Client: A phenylalanine sits on one strand of this target, just ahead of a loop rich in acidic residues. The protein is a Knr4/Smi1-like domain-containing protein from Planctomycetota, possibly a single domain of it.

Target sequence: MVYGDIGDHGRYPIEIMIDHVKIRSTLPHWLDTAEPASDAAINRLVKTTGFSLPADYLGLLRLTDGGETFLGDDDSEDGSYIVLWPSSEVLVLNAEHELPVYASHYFAIGTNGGGELFAFDMTRSDDAVFMLPTIGLSNDAGILYCDTFAALLALLPQHGG

Starting minibinder, 63 residues: MKKRFTLEDIEVKFRYWEKSRKKGRKAKYSFTPEEIEQLREIFREEGLPEEFYEFLRDVEEGR

The two are predicted to dock like this:
Amino acid sequence: MVYGDIGDHGRYPIEIMIDHVKIRSTLPHWLDTAEPASDAAINRLVKTTGFSLPADYLGLLRLTDGGETFLGDDDSEDGSYIVLWPSSEVLVLNAEHELPVYASHYFAIGTNGGGELFAFDMTRSDDAVFMLPTIGLSNDAGILYCDTFAALLALLPQHGG
Amino acid sequence: MKKRFTLEDIEVKFRYWEKSRKKGRKAKYSFTPEEIEQLREIFREEGLPEEFYEFLRDVEEGR
Repeated sequence: MVYGDIGDHGRYPIEIMIDHVKIRSTLPHWLDTAEPASDAAINRLVKTTGFSLPADYLGLLRLTDGGETFLGDDDSEDGSYIVLWPSSEVLVLNAEHELPVYASHYFAIGTNGGGELFAFDMTRSDDAVFMLPTIGLSNDAGILYCDTFAALLALLPQHGG
Repeated sequence: MKKRFTLEDIEVKFRYWEKSRKKGRKAKYSFTPEEIEQLREIFREEGLPEEFYEFLRDVEEGR
């Protein structure tokens, strides 16, 4: 393993650095982006949830604090849109969708506009992305959507650019 | 207990529809008949702006 150790932020292994490069490459694929989340915003999010949130998700927030775009090409059959919530709203939106009440295993990070949420299963040790219905929400309603957060980002199409 | 769509849910669905039209894409919806009826009820209860009714019509017609 090759490391780039520079204090706290230098504790990232080389494969985490490679993941950040891949995440940065997704930036042109978002229709709407936002200013990067500050370290303080990320630290507040992590501290408040008490969960070990996936590094690739937090990495994206540090590049764009939320965003929205299409998923897949025009001929996709299922939810063809994604809204990723900003760090300042994600906890309130989890509460408003009542995940702590009905689907407490999950931490939702966005929605597809088709009545479904994208979420991590916080009982797992990976960053697999699940879809949860907003109607009939329960811990048993999650459907595996992508094996990793990076795989979700790989679905973002280019936009004529 | 079953949860209704929120206003946030409706607004995201509307943005998806609107951006799809601007890009020349057909917005693809996956709604059950029960979900479509909940959308109608929410539109009636919340008194949503006129542009949302055009969106609802497209959803109901599969556009």

Consultant: That is the target's Phe70. All the structures and binding effects here are computed, not measured. The starting binder, our first template, has no reliably predicted placement on the target.

Client: Does V12F+K28F leave the predicted affinity intact?

Consultant: No, predicted affinity drops. The mutations put aromatic rings at the binder's Val12, in the first helix, and Lys28, in a loop. Neither design docks convincingly, so contacts cannot explain the drop. The template stays.

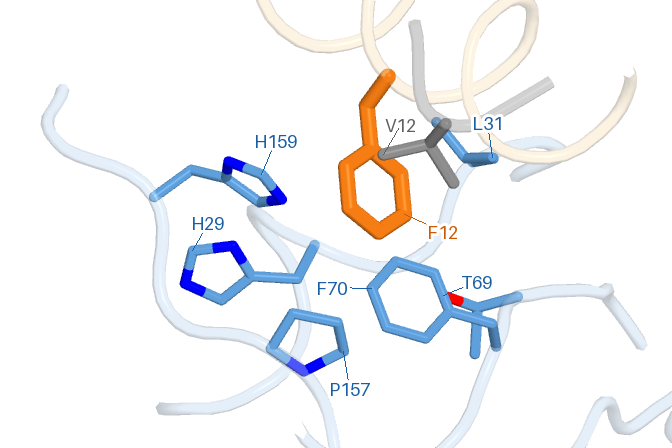
V12F near target Leu31 and Phe70, with the old binder laid onto the new pose; old side chains are gray, new ones orange and target residues blue. The close-ups each come from a single predicted structure, whose polar contacts are dashed; the discussion ignores those that don't recur across predictions.

Client: Might you tell me whether E8P makes this a weaker binder?

Consultant: Not weaker, just about equivalent in the prediction. Proline can disturb a helix, and binder Glu8 lies in the first one, but the placement is uncertain both before and after. The mutation is not kept.

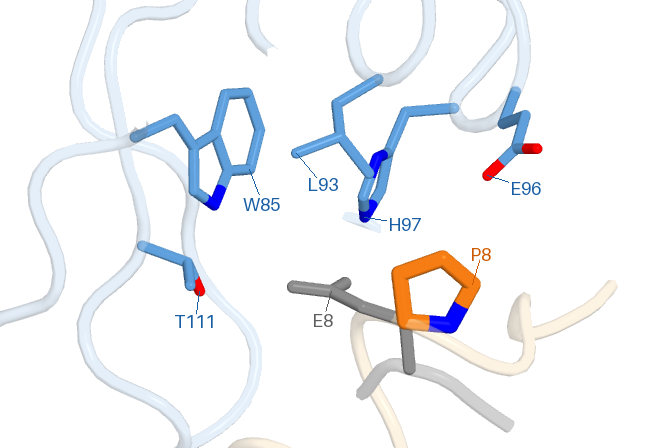
E8P with target Trp85, Leu93, Glu96 and His97.

Client: Does K19A+F31L improve complementarity with the target?

Consultant: Yes, predicted binding improves, and a credible pose emerges. The binder's Ala19, in the first helix, rests against target Phe70, while its Leu31, in a loop, makes no consistent contact. A methyl group can sit comfortably against an aromatic ring, but the mutations arrive together, so neither can take the credit. This variant becomes the template.

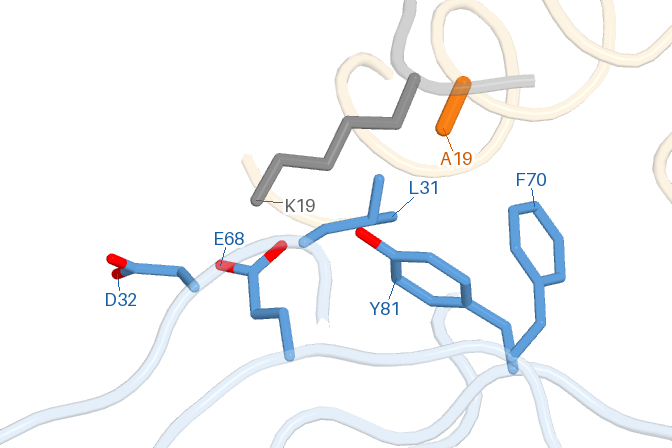
K19A with target Leu31, Asp32, Glu68, Phe70 and Tyr81.

Client: Pick the word for the A19R variant's predicted binding: stronger or weaker?

Consultant: Stronger. Alanine reaches only target Phe70. Arginine lies against the target's Leu31, Phe70 and Tyr81, hydrogen-bonds to that tyrosine, and forms salt bridges with Asp32 and Glu68. It probably suits this spot because its long stem covers the nonpolar surface while its charged tip reaches the acids alongside. Arg19 joins the template.

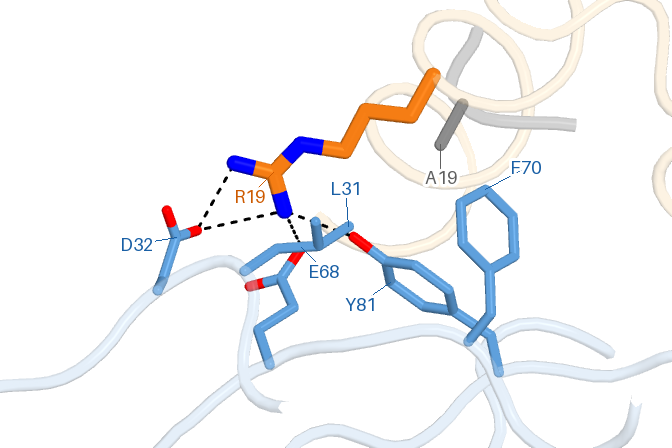
A19R with target Leu31, Asp32, Glu68, Phe70 and Tyr81.

Client: If K2R goes in, is the complex more or less stable?

Consultant: About equally stable, by prediction. Binder Lys2, near the chain's start, only grazes target Thr134 and Ile135, and arginine finds no lasting partner. Binder Arg25 gains contact with target Asp74, without clear benefit. The template is unchanged.

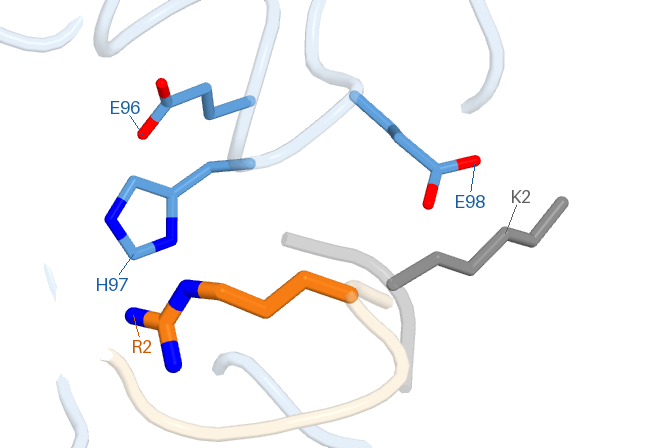
K2R with target Glu96, His97 and Glu98, the old binder laid onto the new pose.

Client: If we swap in K13M, does the binder hold on any differently?

Consultant: Yes, it is predicted to hold on far better. Binder Lys13, in the first helix, brushes target Gly113, and methionine brushes both Gly113 and Gly115, a small change for so large a gain. Elsewhere, the binder's Lys3 now meets target His97, its Asp9 hydrogen-bonds to that histidine, and its Phe5 meets Thr134. Perhaps an uncharged side chain beside the glycine loop lets this end of the binder settle. Met13 is carried forward.

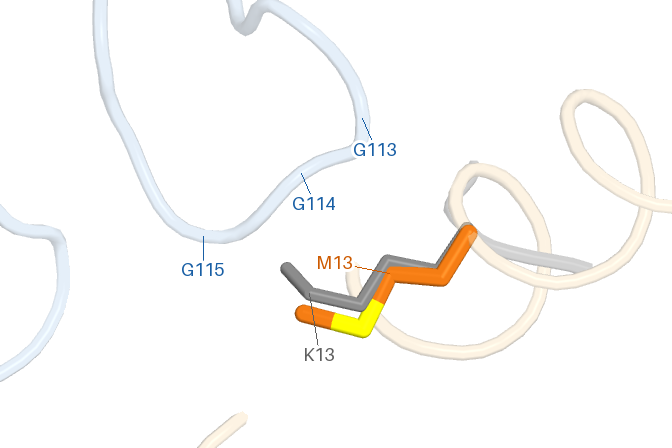
K13M with target Gly113, Gly114 and Gly115.

Client: Does predicted affinity survive S20M+Y29F?

Consultant: No, it falls sharply. Binder Ser20, in the first helix, just skims target Phe70, whereas methionine presses against Phe70 and Gly79. The binder's loop residue 29 touches target Gly114 with or without its hydroxyl. Binder Met1 gains target Gly136, but binder Tyr16 loses Phe70 and Ser80, and Glu8 loses Leu93. Methionine may crowd out Tyr16, though the effects of the two mutations cannot be separated. Neither is kept.

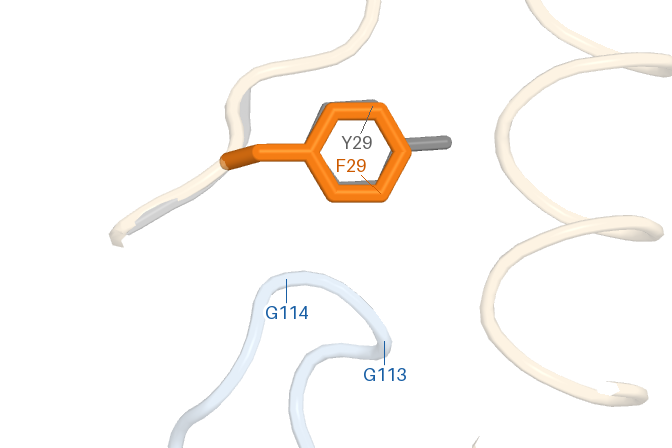
Y29F with target Gly113 and Gly114.

Client: I wonder whether K2R weakens binding now that Met13 is present.

Consultant: No, predicted binding is about equivalent. Neither residue has a stable target contact here. Binder Lys28 loses a hydrogen bond to the backbone of target Glu77, at no evident cost. Lys2 stays.

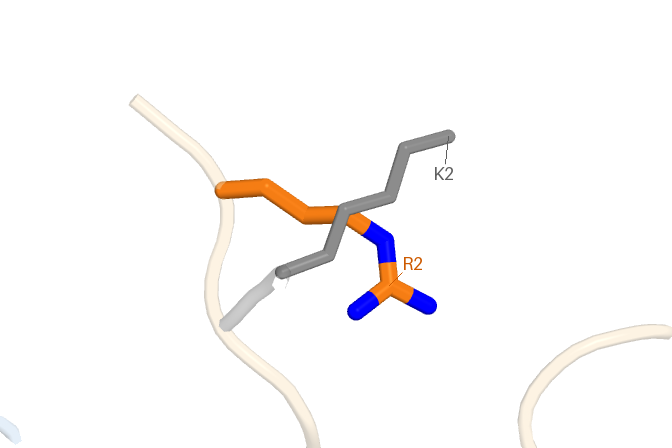
K2R, with no target residue close enough to be drawn.

Client: Does R25K make for a better fit at the interface?

Consultant: No, predicted binding is essentially unchanged. The binder's loop residue Arg25 lies against target Phe70, forms a salt bridge with Asp74 and hydrogen-bonds to the backbone of Leu71 and Gly72. Lysine keeps Phe70, meets Asp78 and Gly79, and bonds to the backbone of Asp73 and Ser76 instead. Several contacts along the binder's first helix also come and go. The acidic loop seems to accommodate either long, positive side chain. The template keeps arginine.

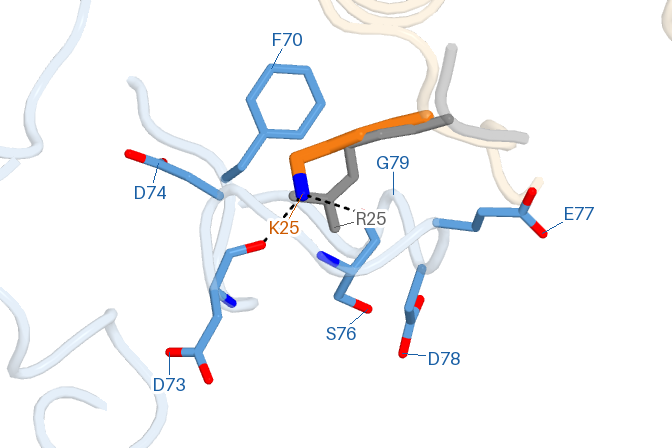
R25K with target Phe70, Asp73, Asp74, Ser76, Asp78 and Gly79.

Client: Stronger or weaker: which describes E8A?

Consultant: Neither; the predictions are about equal. Binder Glu8 leans on target Leu93, and alanine gives up that contact, which suggests it contributes little. Glu8 remains.

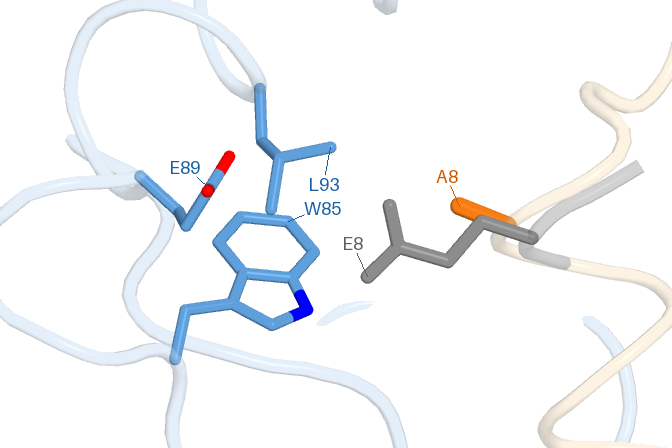
E8A with target Trp85, Glu89 and Leu93.

Client: Would F5R make the complex more or less stable?

Consultant: Less stable, in the model. Binder Phe5, in the loop before the first helix, nestles against target Thr134 and Ile135. Arginine hydrogen-bonds to Thr134 but loses that packing. A polar bond apparently does not make up for a ring covering nonpolar surface, so Phe5 stays.

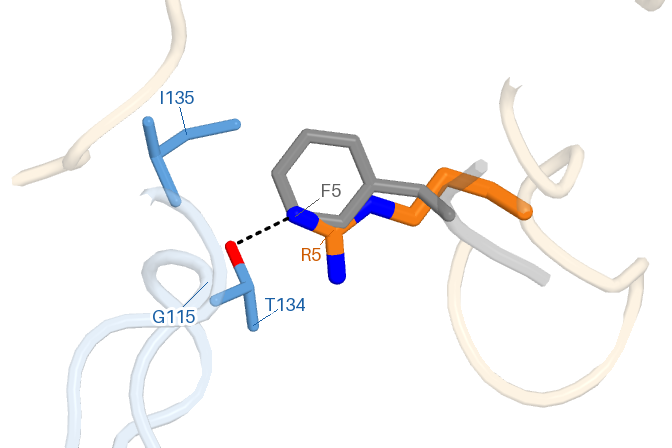
F5R with target Gly115, Thr134 and Ile135.

Client: Does the binder's grip change with E35W?

Consultant: Yes, it is predicted to lose much of its hold. Binder Glu35, in the second helix, touches target Ile135. Tryptophan keeps that contact and adds Gly115, but binder Arg25 loses its hydrogen bonds to the backbone of target Leu71 and Gly72. A gain locally may come with a shift that harms another part of the interface. The variant is set aside.

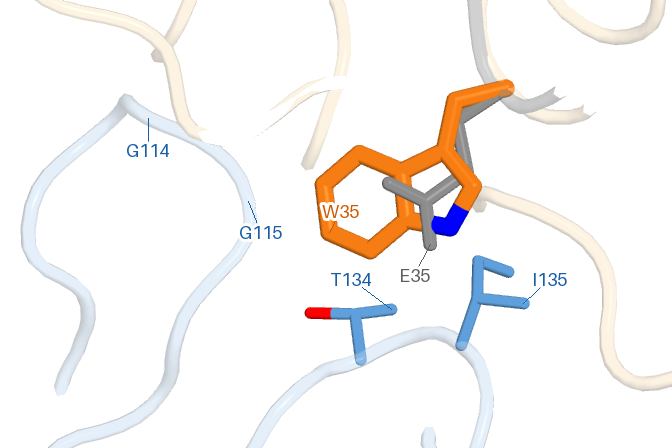
E35W with target Gly114, Gly115, Thr134 and Ile135.

Client: Does E35L leave affinity intact?

Consultant: No, predicted affinity drops steeply. Leucine still touches target Ile135, but binder Arg25 loses its bond to Gly72, and binder Glu8 comes close to the like-charged target Glu96. Leucine is much smaller than tryptophan, so bulk alone is an unlikely cause of both losses. Both remove the carboxylate, which may help position the binder, though its direct contact does not show how. Glu35 is retained.

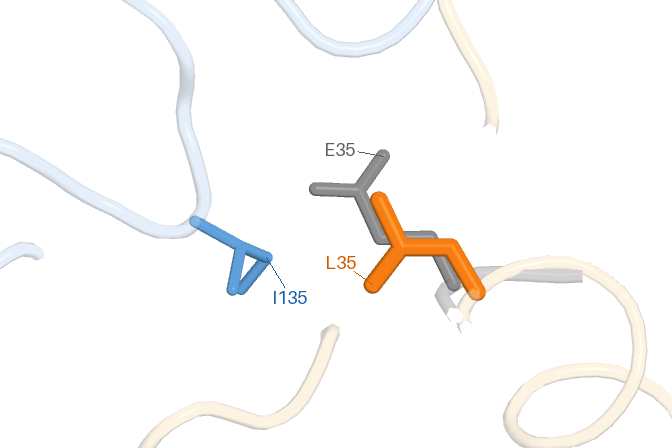
E35L with target Ile135.

Client: Could you tell me if R19Y makes a weaker binder?

Consultant: Yes, a weaker one is predicted. Tyrosine keeps contact with target Phe70 and Tyr81, but gives up target Leu31, the hydrogen bond to Tyr81 and the salt bridges to Asp32 and Glu68. Binder Tyr16 and Arg25 lose contacts too. A neutral ring seems to serve the aromatic part of this patch while leaving the acids unpaired. The template stands.

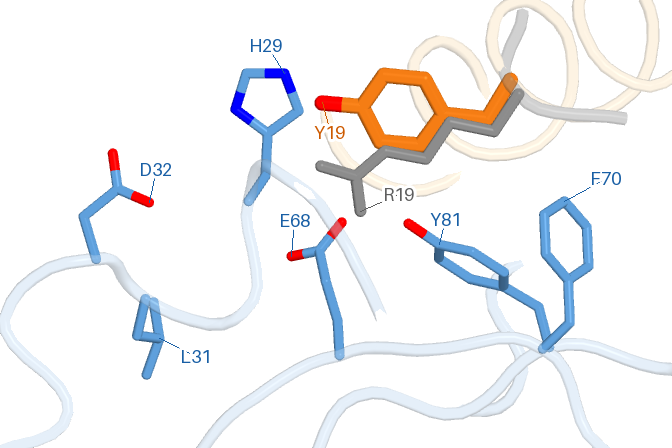
R19Y with target Leu31, Asp32, Glu68, Phe70 and Tyr81.

Client: Does L31E in the binder improve complementarity?

Consultant: No, predicted binding worsens greatly. The binder's Leu31 lightly touches target Gly114 and Gly115, and glutamate sits more firmly against Gly114. Binder Val12 and Met13 close in on Gly113, but Phe5 loses target Thr134, Tyr16 loses Gly113 and Tyr29 loses Gly114. A carboxylate may be poorly suited to a glycine loop that offers no positive partner, or leucine may support the binder's own fold. Leucine stays.

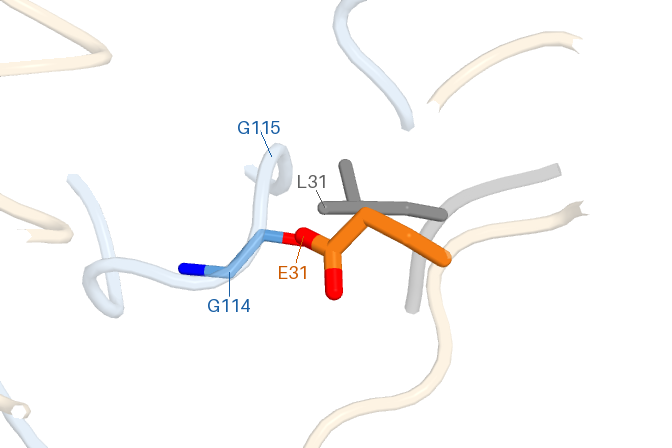
L31E with target Gly114 and Gly115.

Client: And which word fits S20D, stronger or weaker?

Consultant: Weaker, and by a wide predicted margin. Serine makes only glancing contact with target Phe70, yet with aspartate the binder no longer has a dependable pose, so there are no new contacts to read. A negative charge could be unwelcome beside that ring and the nearby acids. Along with the methionine variant, this hints that position 20 prefers something small and neutral. Ser20 stays.

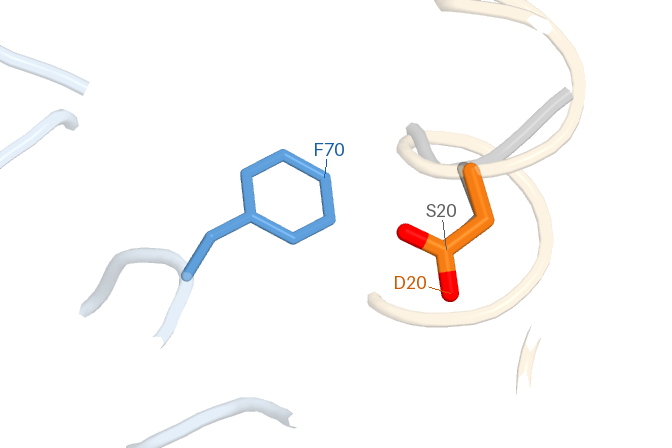
S20D with target Phe70, the variant laid onto the earlier design's pose.

Client: With R19Q in the binder, is the complex more or less stable?

Consultant: It is computed to be less stable. Glutamine still lies against the target's Leu31, Phe70 and Tyr81, but lacks arginine's salt bridges and hydrogen bond. Binder Lys23 also loses its salt bridge to target Asp74, while binder Tyr29 gains Gly113. As with tyrosine, packing alone appears unable to replace the charged tip. Arg19 is kept.

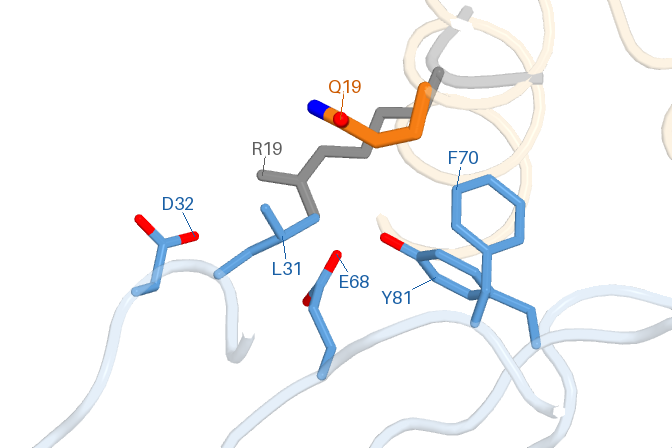
R19Q with target Leu31, Asp32, Glu68, Phe70 and Tyr81.

Client: Which design comes out best overall?

Consultant: The template carrying K13M+K19R+F31L relative to the start. It is predicted to bind far better than the starting design, and its interface is modelled with confidence.

Final sequence: MKKRFTLEDIEVMFRYWERSRKKGRKAKYSLTPEEIEQLREIFREEGLPEEFYEFLRDVEEGR

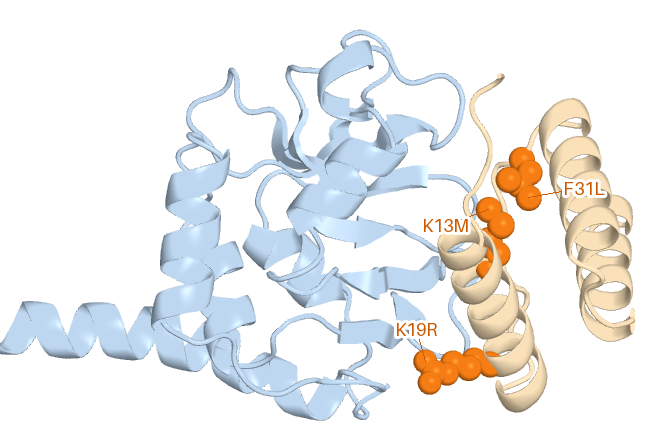
The final complex, with the target pale blue, the binder pale orange and the side chains that differ from the start as orange spheres.

Client: So what does this target want from a binder?

Consultant: The predictions favor covering target Phe70 and Tyr81 while pairing positive side chains with the surrounding acids. Arginine at binder position 19 does both, where alanine, tyrosine and glutamine fall short. Position 25 takes arginine or lysine. In the modelled interface, the binder's Arg15, Lys23 and Lys28 also pair with target Glu68, Asp74 and Asp78 respectively, and its Val12 and Tyr16 cover the strands, though none of these is tested alone.

Beside the target's glycine loop, the predictions favor methionine over lysine at binder position 13 and leucine over glutamate at 31. Near target Ile135, they favor the ring of binder Phe5 and the carboxylate of Glu35. Binder positions 2 and 8 look tolerant of the changes tried. They argue against arginine at 5, large hydrophobic residues at 35, and an acid or possibly extra bulk at 20, even where a replacement makes new contacts of its own.